# Reading a minibinder's interface with phosphoglycerate mutase

On phosphoglycerate mutase from Desulfocurvibacter africanus lies a surface where helices meet a short strand and neighbouring loops. A 64-residue minibinder covers it, mainly with its second and third helices.

The target sequence: MHNIGHEIWLIRHGQSMANAGEMTTAPGTAGLTDLGRRQAAMIAKAIPRKPERIIVSPYDRTRQTAGPSMARFPDTAVEEWPLQEFTYLLPAKYNGTTLEQRRPMENEYWSRLDPAYVEGRGTESFLGMLDRVEAAWERLRQMQGFTLLFSHGQIMRAFFMLLFEGFLDYRQDTGRAMSMFLGLRTGLFIPNGSIMRIGLSEANADLLLGPLSMAHIPSELHSR

The starting binder: MDKIEEVKKLIKKAKKKLKKSDDKLKEFVEYMIKKIEKKLKNPDSPYFDPDSAIQKIQIFIKML

Predicted structure:
Amino acid sequence: MHNIGHEIWLIRHGQSMANAGEMTTAPGTAGLTDLGRRQAAMIAKAIPRKPERIIVSPYDRTRQTAGPSMARFPDTAVEEWPLQEFTYLLPAKYNGTTLEQRRPMENEYWSRLDPAYVEGRGTESFLGMLDRVEAAWERLRQMQGFTLLFSHGQIMRAFFMLLFEGFLDYRQDTGRAMSMFLGLRTGLFIPNGSIMRIGLSEANADLLLGPLSMAHIPSELHSR
Amino acid sequence: MDKIEEVKKLIKKAKKKLKKSDDKLKEFVEYMIKKIEKKLKNPDSPYFDPDSAIQKIQIFIKML
Repeated sequence: MHNIGHEIWLIRHGQSMANAGEMTTAPGTAGLTDLGRRQAAMIAKAIPRKPERIIVSPYDRTRQTAGPSMARFPDTAVEEWPLQEFTYLLPAKYNGTTLEQRRPMENEYWSRLDPAYVEGRGTESFLGMLDRVEAAWERLRQMQGFTLLFSHGQIMRAFFMLLFEGFLDYRQDTGRAMSMFLGLRTGLFIPNGSIMRIGLSEANADLLLGPLSMAHIPSELHSR
Repeated sequence: MDKIEEVKKLIKKAKKKLKKSDDKLKEFVEYMIKKIEKKLKNPDSPYFDPDSAIQKIQIFIKML
């Protein structure tokens, strides 16, 4: 018999100003739009019971998305974990630019397929991002109950990739890991406010409890 | 119905769909199906969960 000791909801933040096409100043400073705030409210409404903990990243948009859930469950502990979005372009490139303006630089980065490449101060390698996600996974494996984890699209793709087969595989062939992740980056659609439910068992930690879901957000409030 | 047999049936269905796919996720799904097949060789192992495998393969089929 298989028992779920820890249920985890990975939740992508609601629509940010950057997602809506506004210029940024730095990688982590864009807040939620009015649509993003509505998405955050829908997430809180969908939570079926009191979570043991709420986890946010250091970036404001995840805490803002968690806000309605924190208000609904004021006695639930709130923790900040180093699960900020993958930042692989120099921070200065975000100053006064839009997502569209950065897309050629992003495409250049991914075309290298170099898991260890670090552009400079304030960035990380692909492997560094996977190492952060693996560390969070190991931490989650030692917990029980029900966790809300407000995070980012690439972090959720990394959780998805690493969940199924354990983490030793990516270190044995880092080029393959990056190539497979690139497929997820372009093929696994993770809308703003979407939820991926994960169950961790006592014996095996690769149980997916359902598909990525937008059922809690009315279609007119969907965004990417 | 036998859950091991359902896993085998779903792997066959996934492989049929993979042959026709040129989706960007094809390589990822092929790799994941291969890993499940490897675990299926020892289905009594505590590291094999047929319920998890069924759900994962169904999701992979939908991704293609």

All structures and binding effects here are computed, not measured. Substitutions are always in the binder, and every residue numbered above 64 belongs to the target.

## The helical face and the strand

Is predicted binding better after Met32→Gln, or not? Not better; it is about the same. On the binder's second helix, methionine rests against target Phe164 and Glu165. Glutamine keeps the Phe164 contact and hydrogen-bonds to Glu165, apparently an even trade of packing for polar contact. The starting design remains the running best.

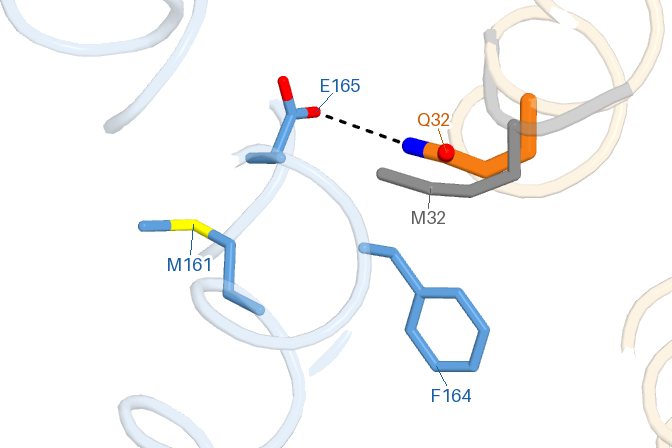
Met32→Gln near target Met161, Phe164 and Glu165, with the old side chain gray, the new one orange and target residues blue. Throughout, dashed lines are the polar contacts of just the one model drawn; only those that persist from model to model count as bonds in the text.

How does predicted affinity change with Gln55→Ile? It rises sharply. On the third helix, glutamine touches target Leu209 and hydrogen-bonds to its backbone. Isoleucine gives up that bond but lies across Leu208, Leu209, Gly210 and Pro211. A branched hydrocarbon probably suits this nonpolar stretch better than an amide does. This mutant becomes the running best.

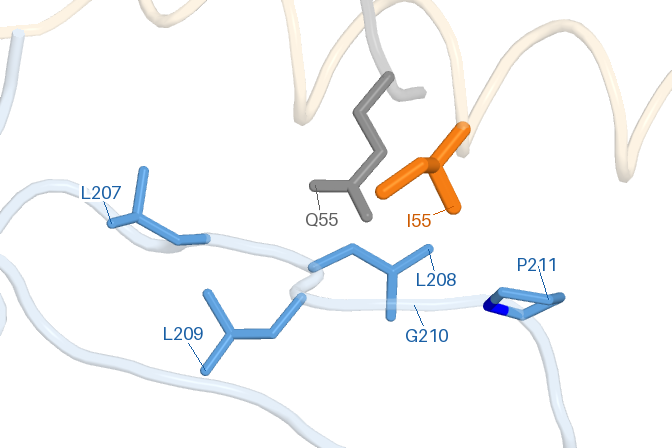
Gln55→Ile beside the target stretch from Leu207 to Pro211.

If you tried Met32→Gln now, with Ile55 present, what would you anticipate? A large decline in predicted binding. Methionine here meets target Gly166, whereas glutamine sits against Phe164 without its earlier hydrogen bond. Binder Lys39 also loses its salt bridge to Glu165. A substitution's cost evidently depends on its surroundings, and Met32 stays.

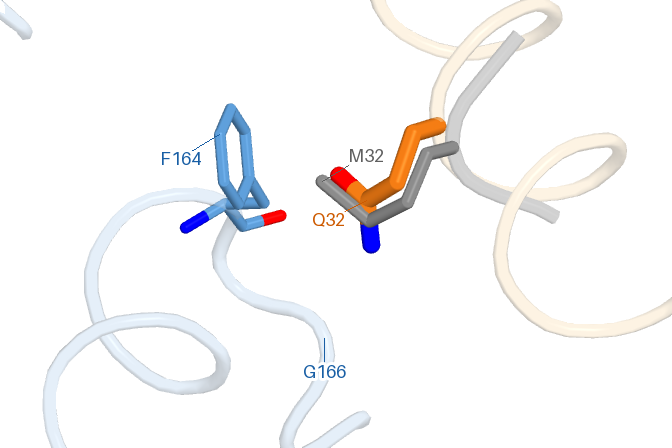
Met32→Gln beside target Phe164 and Gly166.

Good or bad for binding: Met63→Ile? Very bad, by prediction. Near the end of the third helix, methionine reaches target Leu184, Gly187 and Leu188. With isoleucine, no reliable bound arrangement emerges. The shorter side chain may fit poorly in this particular setting, but there are no new contacts to confirm that.

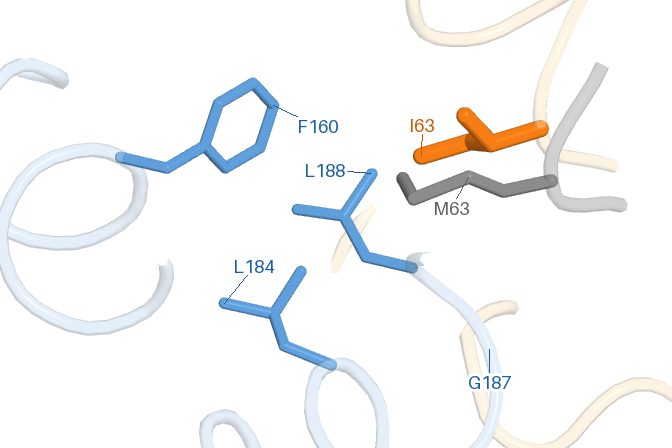
Met63→Ile among target Phe160, Leu184, Gly187 and Leu188.

How would you rate Tyr31→Phe/Lys35→Asn/Ile59→Thr? Most likely very harmful: the prediction no longer places the binder convincingly. In the running best, Tyr31 lies against target Phe167, Arg176 and Met180, Lys35 against Glu165 and Gly166, and Ile59 against Phe160. The mutant removes a hydroxyl and a charge and makes a hydrophobic contact residue polar. Any of these could be responsible.

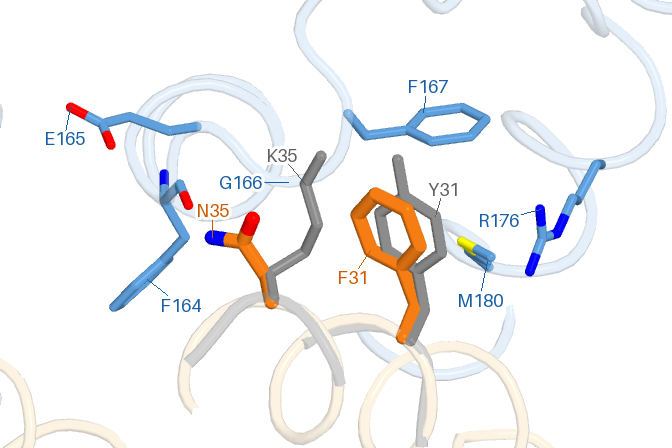
Tyr31→Phe/Lys35→Asn laid onto the earlier pose, near target Glu165, Gly166, Phe167, Arg176 and Met180.

## The binder's loop and the helices beyond it

What does Lys24→Pro do to the strength of the complex? It is predicted to weaken it greatly. This loop lysine only grazes target Ser179 and Gly183, yet the mutant has no dependable placement. Such light contacts explain little; proline may instead restrict the backbone leading into the second helix.

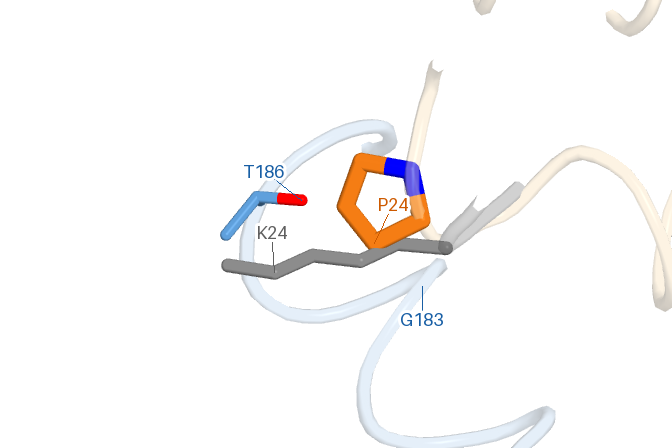
Lys24→Pro laid onto the earlier pose, beside target Gly183 and Thr186.

Is binding better after Asp22→Lys/Met32→His/Ser52→Ala? No, it is predicted to be much worse. Loop position 22 has no lasting target contact either way. Histidine meets Phe164 where methionine met Gly166. Alanine only brushes Leu207 and cannot make serine's hydrogen bond to the Leu208 backbone. That loss plausibly matters, but the whole binder shifts and the three effects cannot be separated.

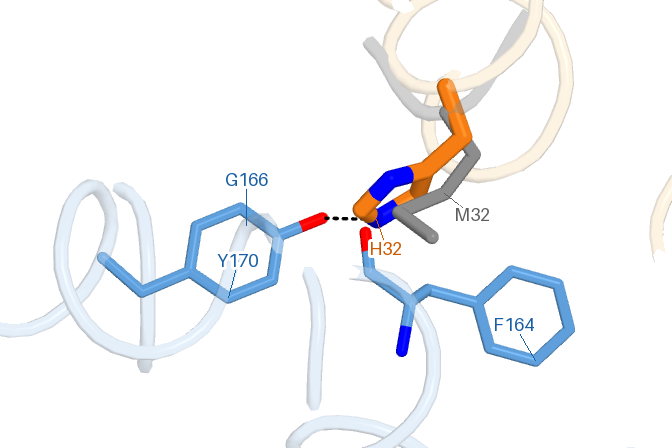
Met32→His near target Phe164, Gly166 and Tyr170.

What happens to predicted affinity with Glu27→Tyr/Ile55→Asn/Lys56→Asp? It falls steeply, and the binder's position becomes uncertain. Beforehand, Glu27 forms a salt bridge with target Arg176, Ile55 covers Leu208 through Pro211, and Lys56 leans on Phe164 and Leu208. Returning an amide to position 55 is a reasonable suspect, though the lost salt bridge and the reversed charge are candidates too.

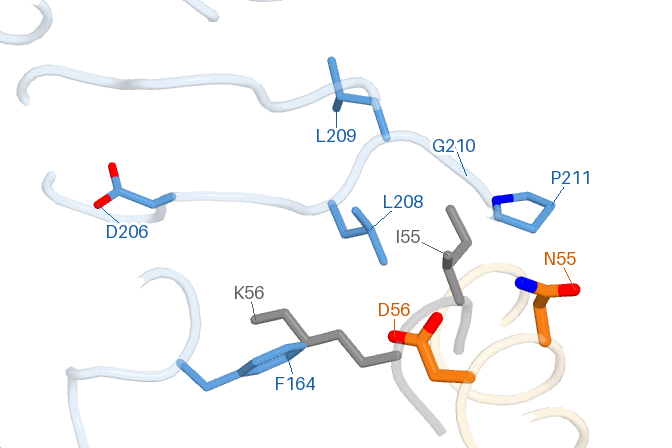
Ile55→Asn/Lys56→Asp near target Phe164, Asp206 and Leu208 through Pro211.

What would you anticipate from Asp23→Asn? A large decline in computed binding. Neither side chain holds a steady contact with the target from this loop position. Elsewhere, binder Met32 leaves Gly166, Met63 leaves Gly187, and Asp49 loses its hydrogen bond to target His2. The effect seems indirect, and the contacts do not reveal its cause.

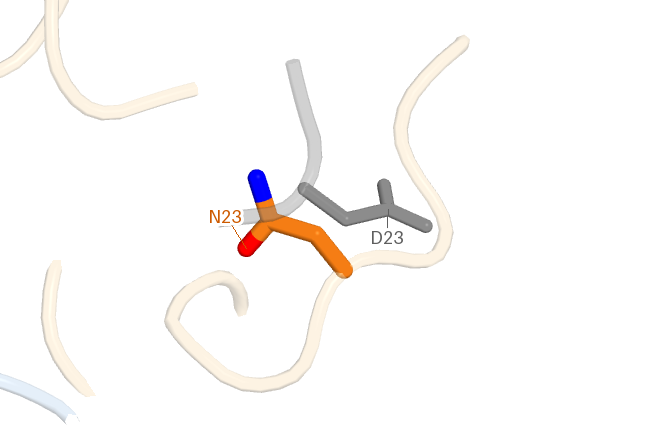
Asp23→Asn, with no target residue near enough to draw.

Is Ser52→Asn/Phe60→Leu/Met63→Ile good or bad for binding? Good, the prediction says. All three sit on the third helix. Position 52 moves its hydrogen bond from the backbone of target Leu208 to that of Leu207. Leu60 meets Phe164 where phenylalanine met Phe160, and Ile63 keeps Leu188 while exchanging Leu184 and Gly187 for Phe160.

The binder shifts, bringing its Lys24 against Thr186 and Gly187. Since Met63→Ile alone does badly, its companions probably allow a fit that it cannot reach by itself. All three join Ile55 in the running best.

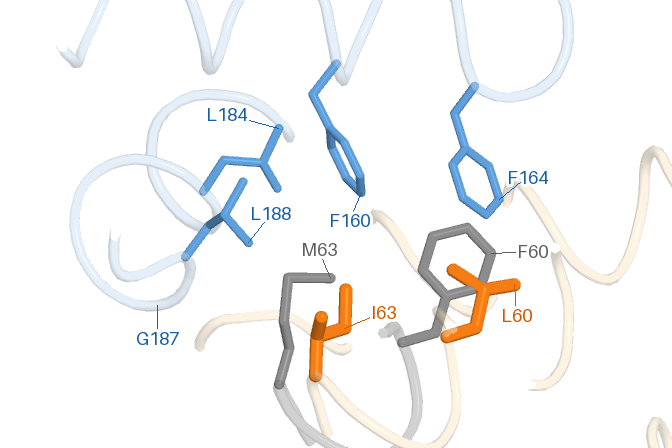
Phe60→Leu/Met63→Ile among target Phe160, Phe164, Leu184, Gly187 and Leu188.

## Around the target's Gly187

How does Leu25→Gln/Glu27→Gln/Met32→Lys rate as a modification? Very harmful, most likely, as no trustworthy complex is predicted. Along the second helix, Leu25 ordinarily covers target Leu184 and Gly187, Glu27 hydrogen-bonds to Ser179, and Met32 meets Phe164 and Glu165. Making two hydrophobic side chains polar may undermine this face, though no single substitution can be blamed.

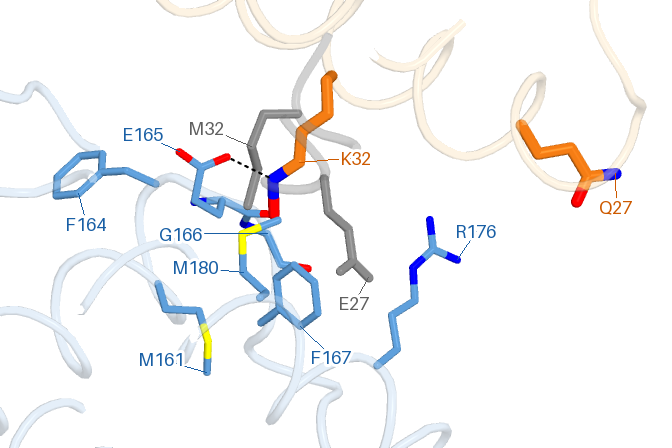
Glu27→Gln/Met32→Lys near target Phe164, Glu165, Arg176 and Met180.

What does Asp23→Asn/Leu25→Phe/Asn52→Val do to the complex? It weakens it severely in the prediction, leaving the bound position unresolved. Phenylalanine might crowd the spot where Leu25 meets target Leu184 and Gly187, and valine cannot supply Asn52's hydrogen bond to Leu207. Asp23 still makes no steady target contact, but its earlier result keeps it under suspicion.

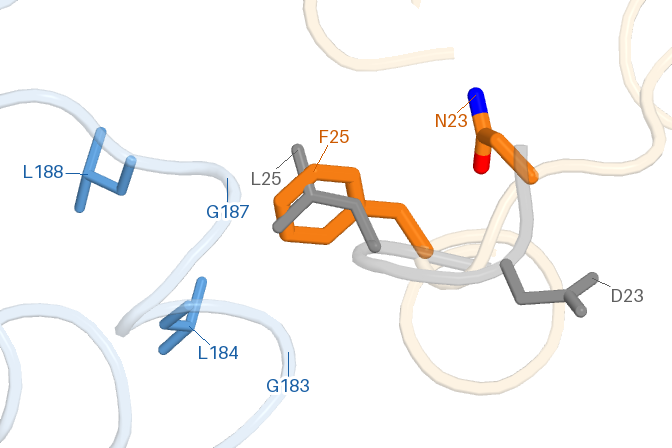
Asp23→Asn/Leu25→Phe near target Gly183, Leu184, Gly187 and Leu188.

Is binding better after Lys24→Pro in this running best, or not? It is predicted to be worse. Proline touches target Thr186 and Gly187 just as lysine does, but nearby binder Glu27 loses its hydrogen bond and packing with Ser179. As before, a constrained loop may disturb the helix that follows.

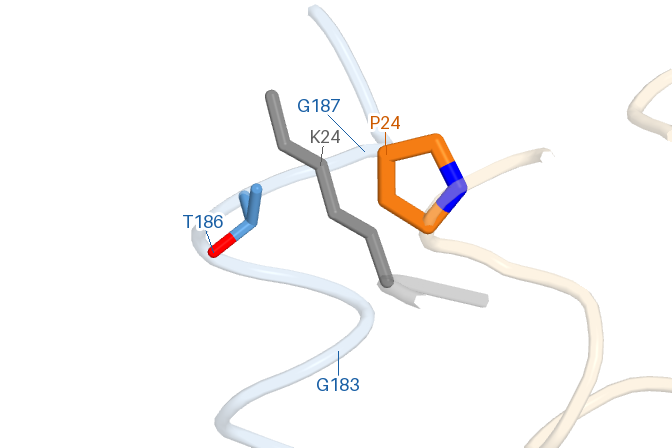
Lys24→Pro beside target Gly183, Thr186 and Gly187.

How would you describe predicted affinity after Lys24→Ile? It falls. Isoleucine only skims target Thr186 and Gly187, and binder Glu27 again parts from Ser179. New hydrogen bonds elsewhere, including one from binder Tyr31 to Arg176, do not compensate. Lysine's long, flexible chain may follow this edge better than a branched one.

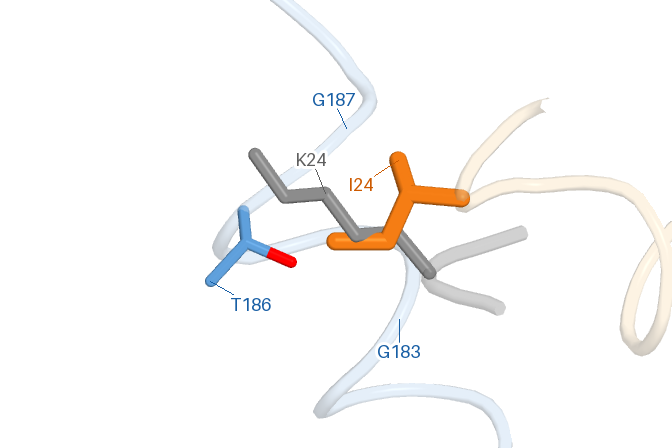
Lys24→Ile beside target Gly183, Thr186 and Gly187.

If you tried Lys24→Leu/Asp49→Glu/Leu60→Phe, what would you expect? A steep decline in modelled binding. The binder shifts, and Leu24 meets target Ser179 instead of Thr186 and Gly187. Loop position 49 trades an awkward approach to the like-charged Asp206 for a hydrogen bond with target His2, while position 60 stays on Phe164. An attractive local change need not improve the whole, and the culprit is not isolated.

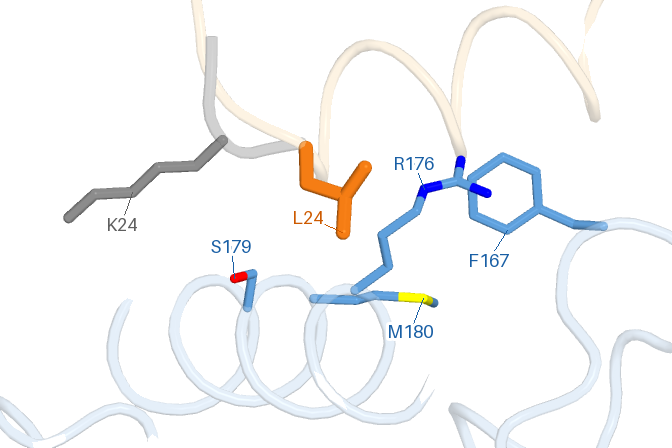
Lys24→Leu with the old binder laid onto the new pose, near target Phe167, Arg176, Ser179 and Met180.

## Along the binder's third helix

Good or bad for binding: Ile63→Val? Bad, as computed. Isoleucine nestles against target Phe160 and Leu188, while valine, one carbon smaller, scarcely reaches either. Binder Glu27 also loses its contacts with Ser179 and Met180. The likely reading is that valine leaves this hydrophobic site underfilled.

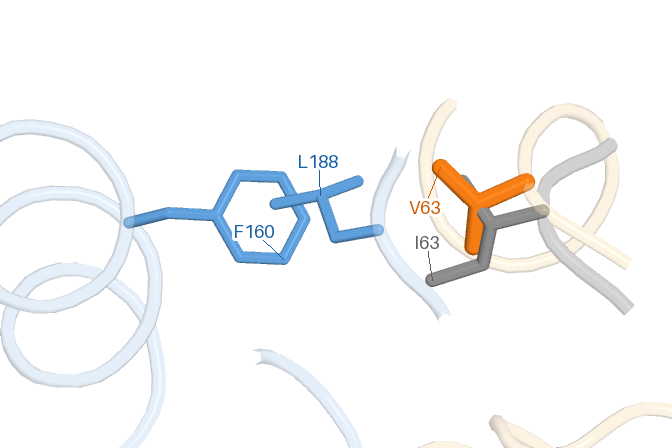
Ile63→Val beside target Phe160 and Leu188.

How would you rate Asn52→Leu/Lys56→His/Leu60→Ala? Highly harmful, most likely; the prediction finds no convincing way to seat the binder. In the running best, Asn52 hydrogen-bonds to the target's Leu207 backbone, Lys56 engages Phe164 and forms a salt bridge with Glu165, and Leu60 presses on Phe164. The substitutions probably remove polar anchoring and hydrophobic bulk together, in unknown proportions.

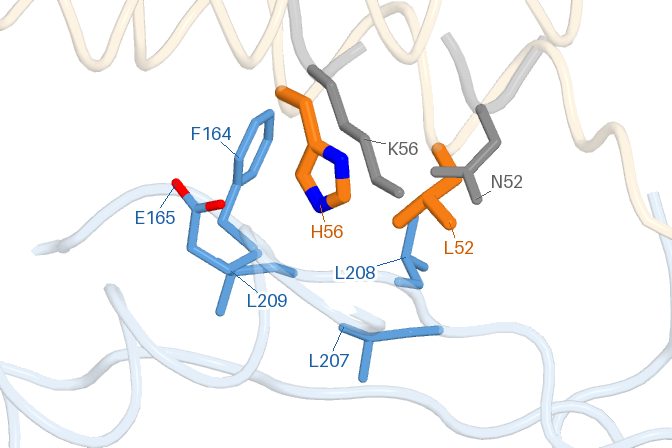
Asn52→Leu/Lys56→His near target Phe164, Glu165 and Leu207 through Leu209.

What does Asn52→Asp do to the predicted strength of the complex? It weakens it greatly. Asparagine hydrogen-bonds to the target's Leu207 backbone, whereas aspartate merely brushes Leu207 and Leu208. The two are nearly the same shape, but aspartate is negative and lacks a side-chain hydrogen-bond donor. That suggests this site favors a donor, which the earlier serine also offers.

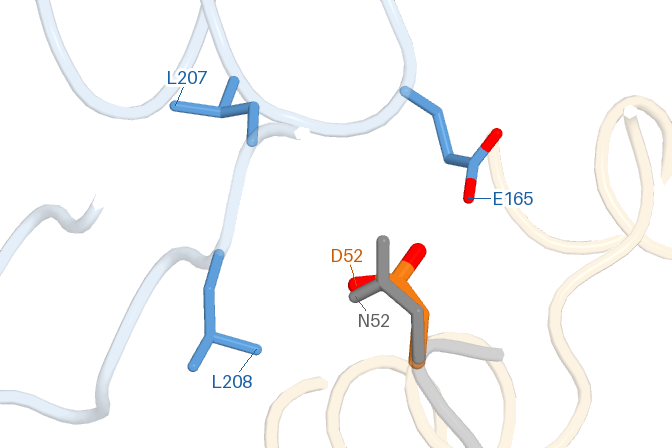
Asn52→Asp near target Glu165, Leu207 and Leu208.

## The whole interface

The best design overall carries Ser52→Asn/Gln55→Ile/Phe60→Leu/Met63→Ile. It is predicted to bind far better than the start, with a confidently modelled interface.

Its sequence: MDKIEEVKKLIKKAKKKLKKSDDKLKEFVEYMIKKIEKKLKNPDSPYFDPDNAIIKIQILIKIL

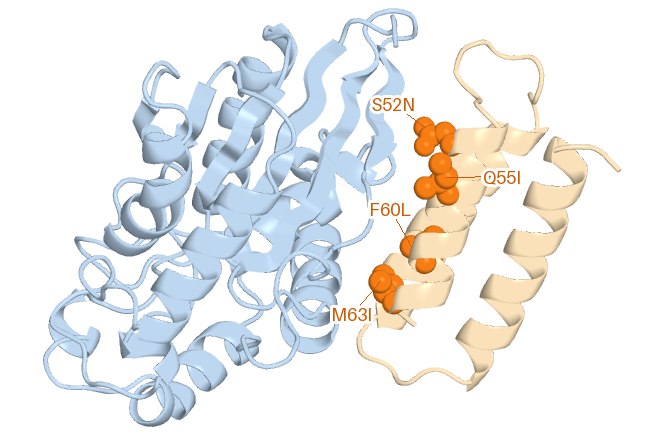
The final complex, with the target pale blue, the binder pale orange and side chains that differ from the start as orange spheres.

So what does this target want? The predictions favor a broad hydrophobic face. On the binder's second helix, Leu25 covers target Leu184 and Gly187, Phe28 sits among Phe160, Met161, Phe164, Met180 and Leu184, Tyr31 meets Phe167, Arg176 and Met180, and Met32 lies on Phe164. On the third, Ile55 meets Leu208, while Ile59, Leu60 and Ile63 together cover Phe160, Phe164, Leu188, Gly210 and Pro211. Isoleucine at 55 is the only gain traced to one substitution; those at 52, 60 and 63 are supported as a set.

Around that face, the predictions favor well-placed polar groups: a neutral hydrogen-bond donor at 52 for the strand's backbone and a flexible lysine at 24. The best design also keeps Glu27 beside target Ser179, and Lys35, Lys39 and Lys56 around Glu165, though none of these is tested alone.

The predictions argue against an amide at 55, aspartate at 52, valine at 63, and proline or isoleucine at 24. They also disfavor glutamine at 32 once Ile55 is present, and asparagine in place of Asp23, even though that residue has no steady contact with the target.